A nanobody against replication factor A protein 3

The binder covered a largely hydrophobic, helical surface of replication factor A protein 3 from Gigasporaceae, with charged residues around its edge.

Target sequence: MSSENPRSPRINSALRAKYRGETVRLIGKVLEASSKTAKLEASDKGQVQVVLKPGLDEPLNPESYIEVIGRVNDDLSIKEYNHLAIRDPFDLEAYDLAVQLWQRYPNIF

Starting nanobody: QVQLVESGGGLVQPGRSLRLSCAASGYTISDSVLAWYRQAPGKQRELVASISSKGNAIYADSVKGRFTISRDNGKNTVYLQMNSLKPEDTAVYYCNVNFGQYWGQGTQVTVSS

In silico complex, binder last:
Amino acid sequence: MSSENPRSPRINSALRAKYRGETVRLIGKVLEASSKTAKLEASDKGQVQVVLKPGLDEPLNPESYIEVIGRVNDDLSIKEYNHLAIRDPFDLEAYDLAVQLWQRYPNIF
Amino acid sequence: QVQLVESGGGLVQPGRSLRLSCAASGYTISDSVLAWYRQAPGKQRELVASISSKGNAIYADSVKGRFTISRDNGKNTVYLQMNSLKPEDTAVYYCNVNFGQYWGQGTQVTVSS
């Protein structure tokens, strides 16, 4: 999980409302994907719609994990700027505990 | 292939100190966020401390002021210095790389008179 954007907060699905219009980082499990969109299960188990950036990217595989970097739209979907594949296994519950603590220290992680 | 090996756990009396170490092999931790989690029997796992790739640390309220997380990227190792230990610190402690990506096997810490 190398990151070049230390100012973008790491969030779960519930935190999207707090960050409308801002660039965030969100990790989730891919539930469904097309060439244009993906639905993720975030670390708090909420479903998040992602509008994928256009291009020649390979389709996202269901049941894989990704970190999405993108802007939260007004409808709480996330417009993707980039994503990174995360190796299996990944423990979303452990990640959500970290997200909850980080809200007290935004922009550090 | 990736291994995280914790050490430094044990049985100690209240008020004493322990230092946990976690050495990584097969993975270079320099760009990773590192953490220590703990789990006592019958309780939910909790995040104890986390340290960013830049060295910034945060702590659970229950350990703040008593525990210090640190990293030595040159030795590919993360540490947890645990001072003023209390019986409620009794748990298995797990080191973690990248928020759940890689886990150690755990080391038992028991604080008892």

Residues are numbered sequentially along each chain, not by an antibody scheme. Nothing was measured in the lab: structures and outcomes alike were computed.

At the start, the binder's framework residues Y37, L47 and W103 lay over target A94, L97, A98 and L101. Binder V33, S50, S52 and I58 gathered around target F109, while F99 in CDR3 rested against target R10, Y95, A98 and W102. Salt bridges joined binder R45 to target D91 and binder D61 to target R104. Each candidate mutated the reference, meaning the best design so far, which was initially this one.

The first candidate, D31G with S50K, was flagged for a large predicted loss of affinity. Binder D31 had made no lasting contact, whereas S50 had sat against target F109. A long, charged lysine may fit poorly beside that ring, but the model could not place this candidate reliably, and neither mutation was tested alone.

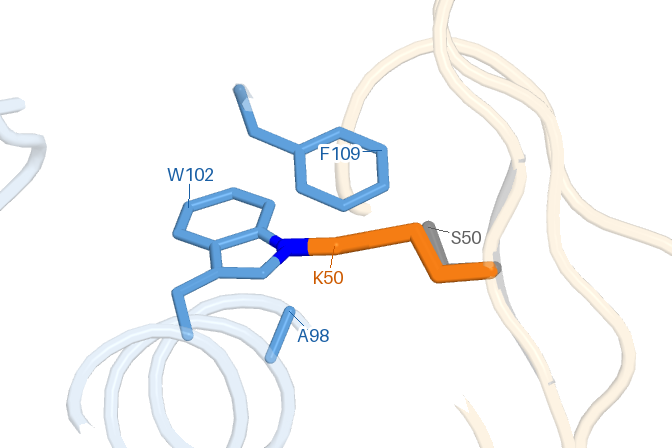
S50K overlaid on the earlier pose near target A98, W102 and F109, with the old side chain gray, the new one orange and target residues blue. Here and below, any dashes link polar atoms that lie close in one sampled model; the description keeps to bonds found in a majority of the models.

Relative to the reference, D31T with G100W was predicted to bind far worse. Binder G100 in CDR3 had only grazed target D91 and A94. Tryptophan demands much more room and restricts the backbone more than glycine does, but no trustworthy complex emerged to show whether either mattered.

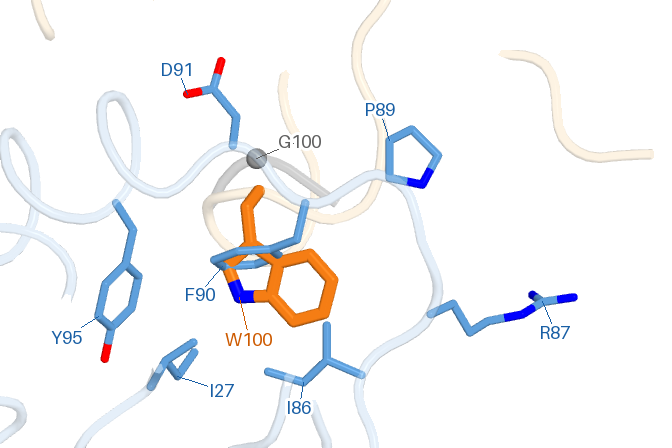
G100W overlaid on the earlier pose near target P89, F90, D91 and Y95.

V33Y with G100F seemed strongly unfavorable to predicted binding. The pair put aromatic rings both where binder V33 had touched target F109 and at the lightly engaged position 100. The binding mode became uncertain, so the loss could not be pinned on either ring.

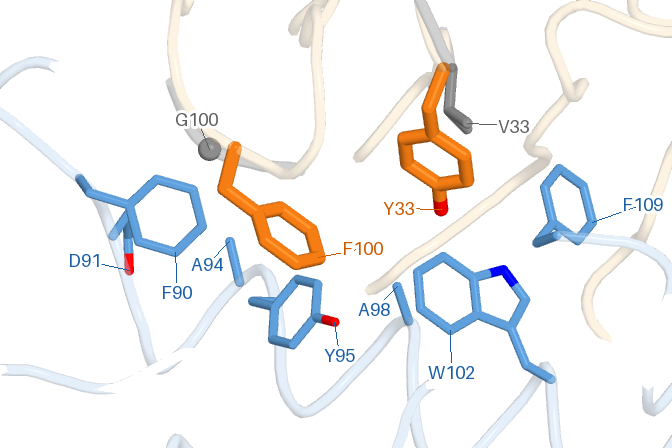
G100F and V33Y overlaid on the earlier pose near target F90, D91, W102 and F109.

The V33R and G100I mutations severely compromised modelled affinity. Arginine brought a charge to the binder's nonpolar contact with target F109, and isoleucine put a branched side chain near target D91. Either might have been unwelcome, and again there was no dependable pose to inspect.

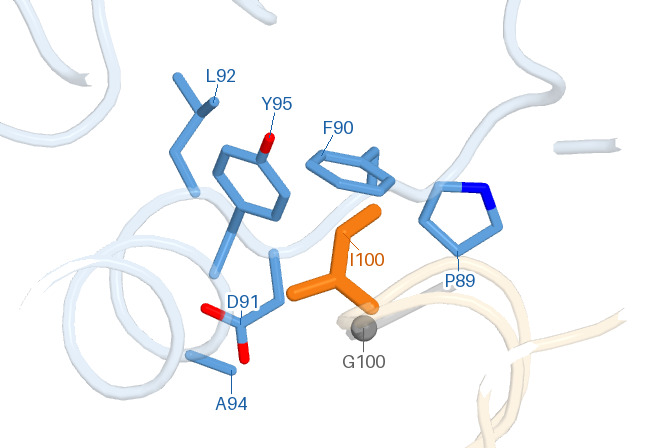
G100I overlaid on the earlier pose near target P89, F90, D91 and A94.

With N98S and F99D, the binder was expected to bind much worse. Its N98 had only brushed target F90, but F99 had nestled among target Y95, A98 and W102. Trading that ring for a small acid plausibly removed important hydrophobic packing, although the docking was too uncertain to confirm this.

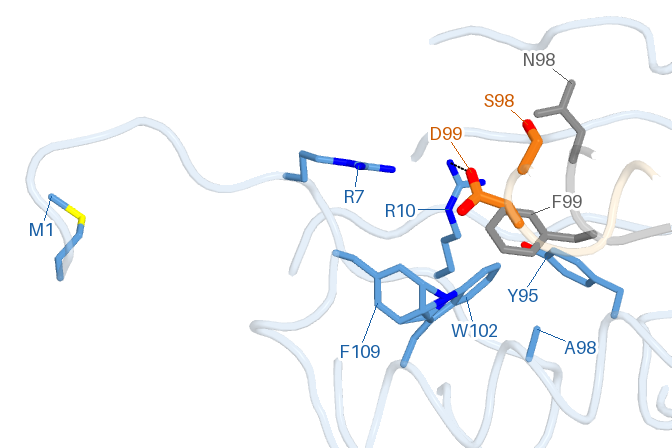
F99D and N98S with target R10, Y95, A98 and W102.

K54S with A57T was flagged for a predicted affinity gain. Neither CDR2 position held a steady contact before or after. Elsewhere, binder S50 gained a hydrogen bond to target W102 and binder Q101 one to the backbone of target R87, while binder F99 lost touch with target A98. The benefit was presumably indirect, perhaps through the shape of the loop. Both mutations were carried forward in the new reference.

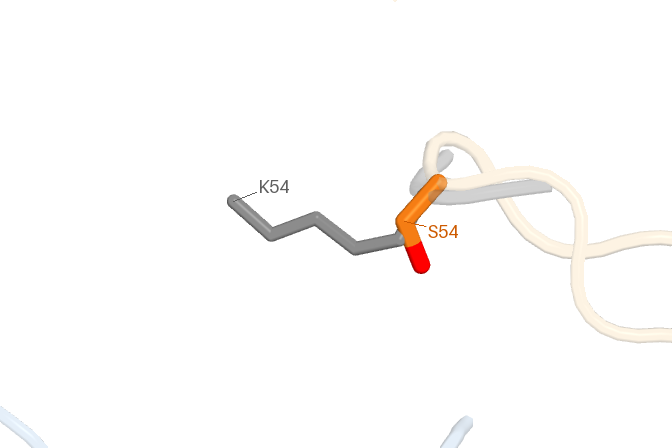
K54S, with no target residue close enough to be drawn.

Compared with that reference, Y59T with G100L was predicted to bind far worse. Binder Y59 had only skimmed target L101 and R104, but G100 now formed a backbone-to-backbone hydrogen bond with target D91. Leucine may have disturbed that close approach, though the candidate had no credible pose and the mutations could not be separated.

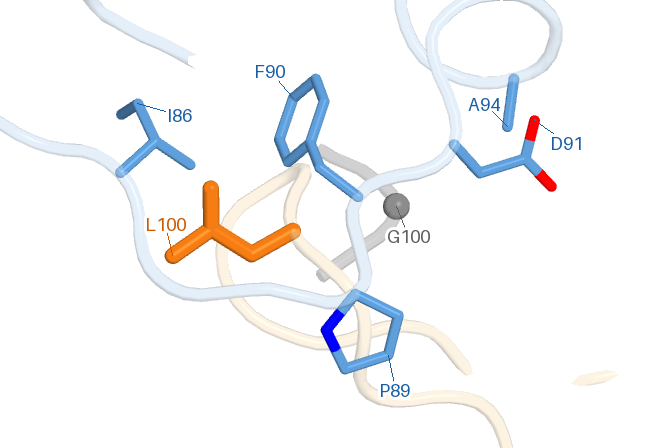
G100L overlaid on the earlier pose near target P89, F90, D91 and A94.

S50G, placed alone in the reference, appeared unfavorable to predicted binding. The binder's serine had hydrogen-bonded to target W102 and packed against F109, whereas glycine kept only a faint touch on F109. A salt bridge between binder R45 and target E93 also disappeared. In this background, the small hydroxyl side chain seemed to be doing useful work.

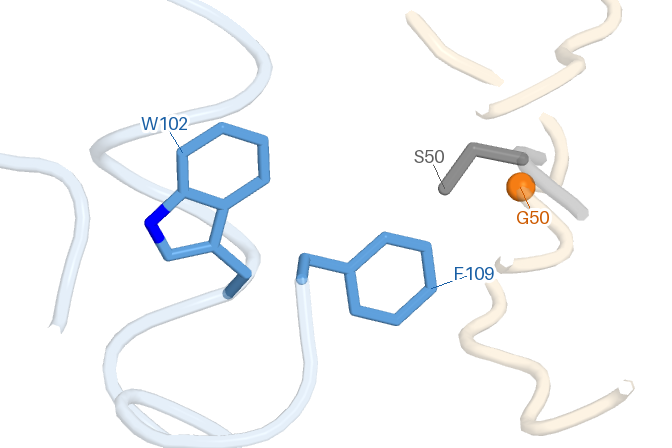
S50G with target W102 and F109.

The S50I and N98F mutations sharply reduced modelled affinity. Isoleucine could not replace the hydrogen bond from binder S50 to target W102, and phenylalanine added bulk where binder N98 had scarcely reached target F90. No convincing complex formed, leaving each mutation's share unknown.

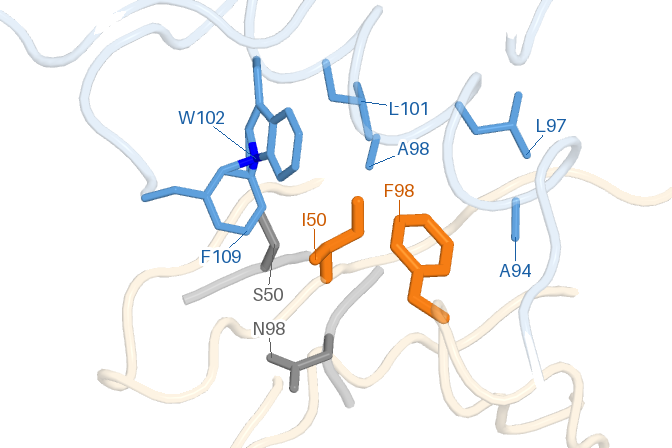
S50I and N98F with target A94, A98, W102 and F109.

If V33G and Q101T were made, the binder was expected to bind much worse. Glycine removed the side chain that had met target F109. Threonine is shorter than binder Q101, which had reached the backbone of target R87 and leaned on F90. Both may have cost contacts, but the new arrangement could not be resolved.

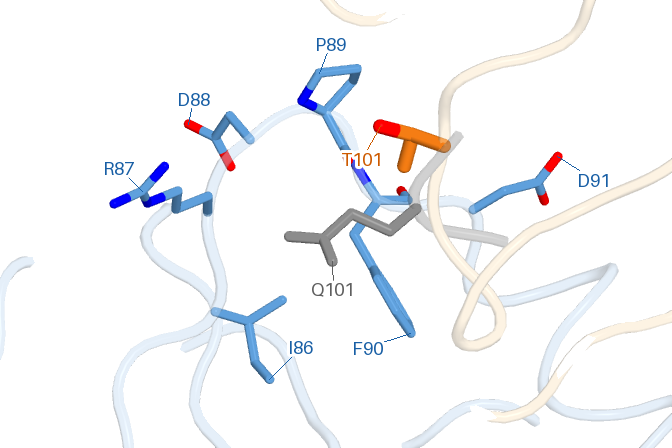
Q101T overlaid on the earlier pose near target R87, P89 and F90.

F99W with G100H was flagged for a large predicted affinity loss. Binder F99 had packed against target R10, Y95 and W102, next to the backbone bond from binder G100 to target D91. Enlarging both neighbors may have crowded CDR3, an inference that the unreliable pose could not test.

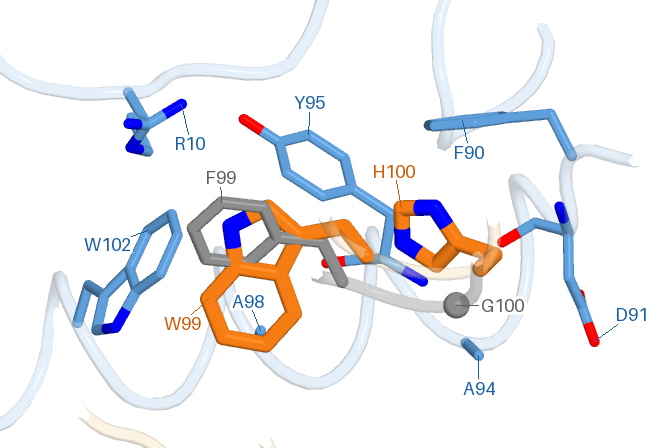
F99W and G100H with target R10, D91, Y95 and W102.

Relative to the reference, F99Y with G100L was also predicted to bind far worse, and it too lacked a settled pose. Tyrosine adds only a hydroxyl to the binder ring beside target Y95 and W102. Because G100L had already appeared in another losing pair, this said little about tyrosine itself.

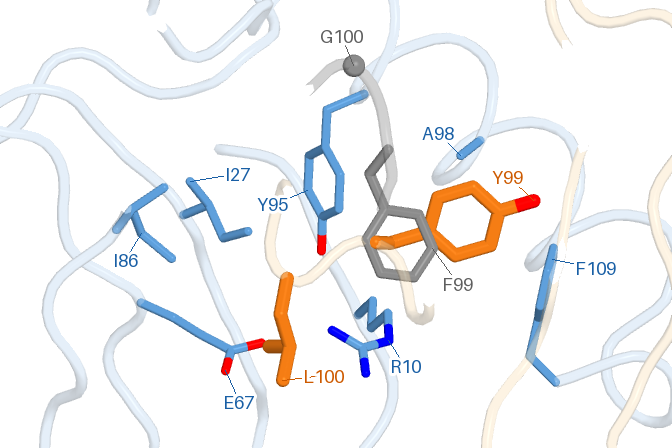
F99Y and G100L with target R10, Y95 and F109.

I51F with S52E seemed strongly unfavorable to predicted binding. Binder position 51 lost its slight contact with target F109, and position 52 switched from F109 to packing and hydrogen bonding with target W102. Binder N56 and Y59 gained hydrogen bonds to target I108 and Y105. However, the binder lost its V33 packing on target F109, its S50 bond to W102 and its R45 bridge to E93. The new bonds apparently did not compensate.

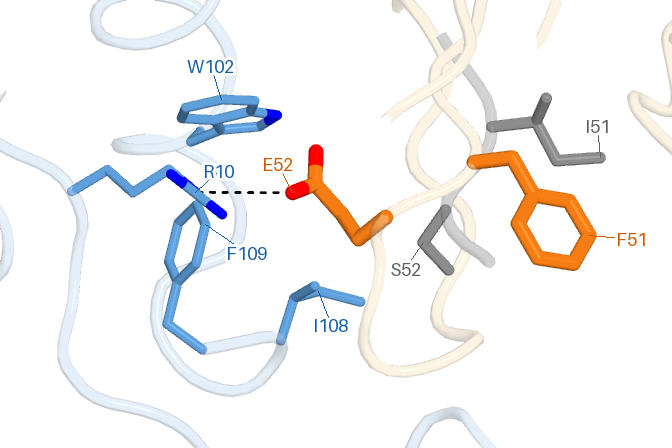
S52E and I51F with target R10, W102, I108 and F109.

The V33Y and Y102S mutations boosted modelled affinity. Binder Y33 packed against target W102, where valine had touched F109, while binder position 102 had no steady contact before or after. Binder F99 regained target A98 and formed a backbone bond with D91, and binder Q101 settled against target P89. Binder S50 lost both its contacts and R45 its bridge to target E93, so those were evidently dispensable here. Aromatic packing and a reseated CDR3 may explain the gain, though neither mutation was isolated. Both entered the reference, and the result cast suspicion on G100F in the earlier pairing with V33Y.

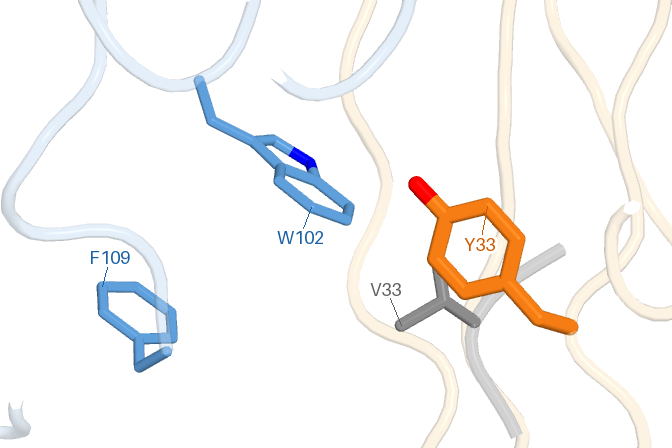
V33Y with target W102 and F109.

With Y59P and F99L, the binder was expected to bind much worse. Its leucine still touched target F90, Y95, A98 and W102, but lost the contact with A94 and the backbone bond to D91. Binder position 59 went from grazing target L101 and Y105 to a backbone hydrogen bond with R104. Binder Y33, S50 and I58 gained contacts with target R10, W102 and F109, respectively. Leucine may have filled the site less well, or proline may have strained CDR2.

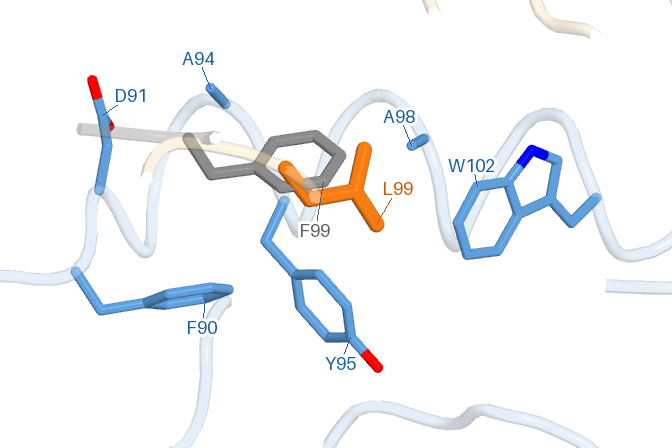
F99L with target F90, D91, A94, Y95, A98 and W102.

G100R was flagged for a predicted affinity gain. In this reference the binder's glycine had hardly touched target P89 and D91. Arginine packed against target D88 and formed a salt bridge with it, and binder Q101 added a backbone bond to target P89. Position 100 could therefore accept a large side chain, probably because this one was flexible and complemented an acidic loop. The earlier substitutions there were uncharged or only weakly basic, but they also came with second mutations and in different backgrounds. G100R was kept.

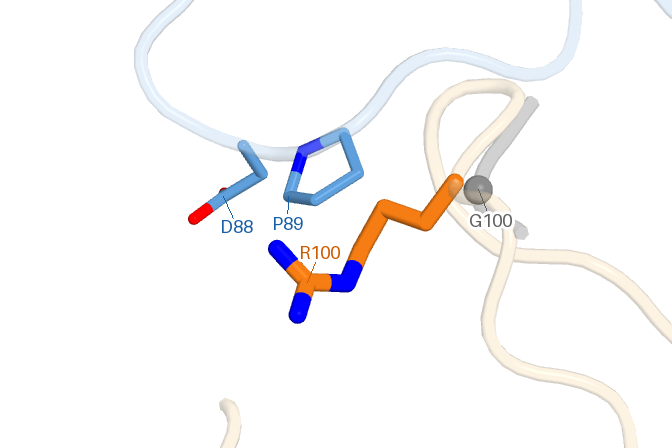
G100R with target D88 and P89.

The best design overall thus carried V33Y, K54S, A57T, G100R and Y102S. It was predicted to bind far better than the start, with a confidently modelled interface.

Final nanobody: QVQLVESGGGLVQPGRSLRLSCAASGYTISDSYLAWYRQAPGKQRELVASISSSGNTIYADSVKGRFTISRDNGKNTVYLQMNSLKPEDTAVYYCNVNFRQSWGQGTQVTVSS

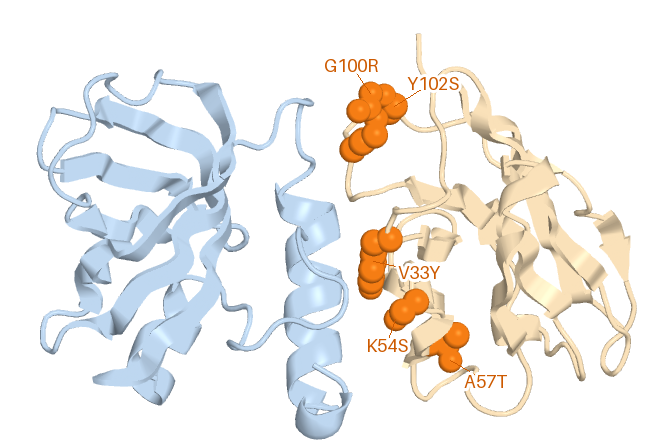
The whole final complex, with the target pale blue, the binder pale orange and side chains that differ from the start as orange spheres.

The predictions favored a hydrophobic core with polar anchors at its edges. Binder F99 filled the site formed by target F90, A94, Y95, A98 and W102, and binder Y33 offered W102 a second ring. Binder Y37, L47, I58 and W103 covered the helical face through to target F109, and binder D61 paired with target R104, although these five were never varied. Along the target's D88 to D91 loop, the predictions favored arginine at binder position 100, glutamine at 101 and backbone hydrogen bonding.

They argued against replacing binder F99, putting hydrophobic or aromatic bulk at position 100, or changing serines 50 and 52. Most of those warnings rested on paired mutations, and the clearest single lesson was the predicted benefit of a positive charge within reach of target D88.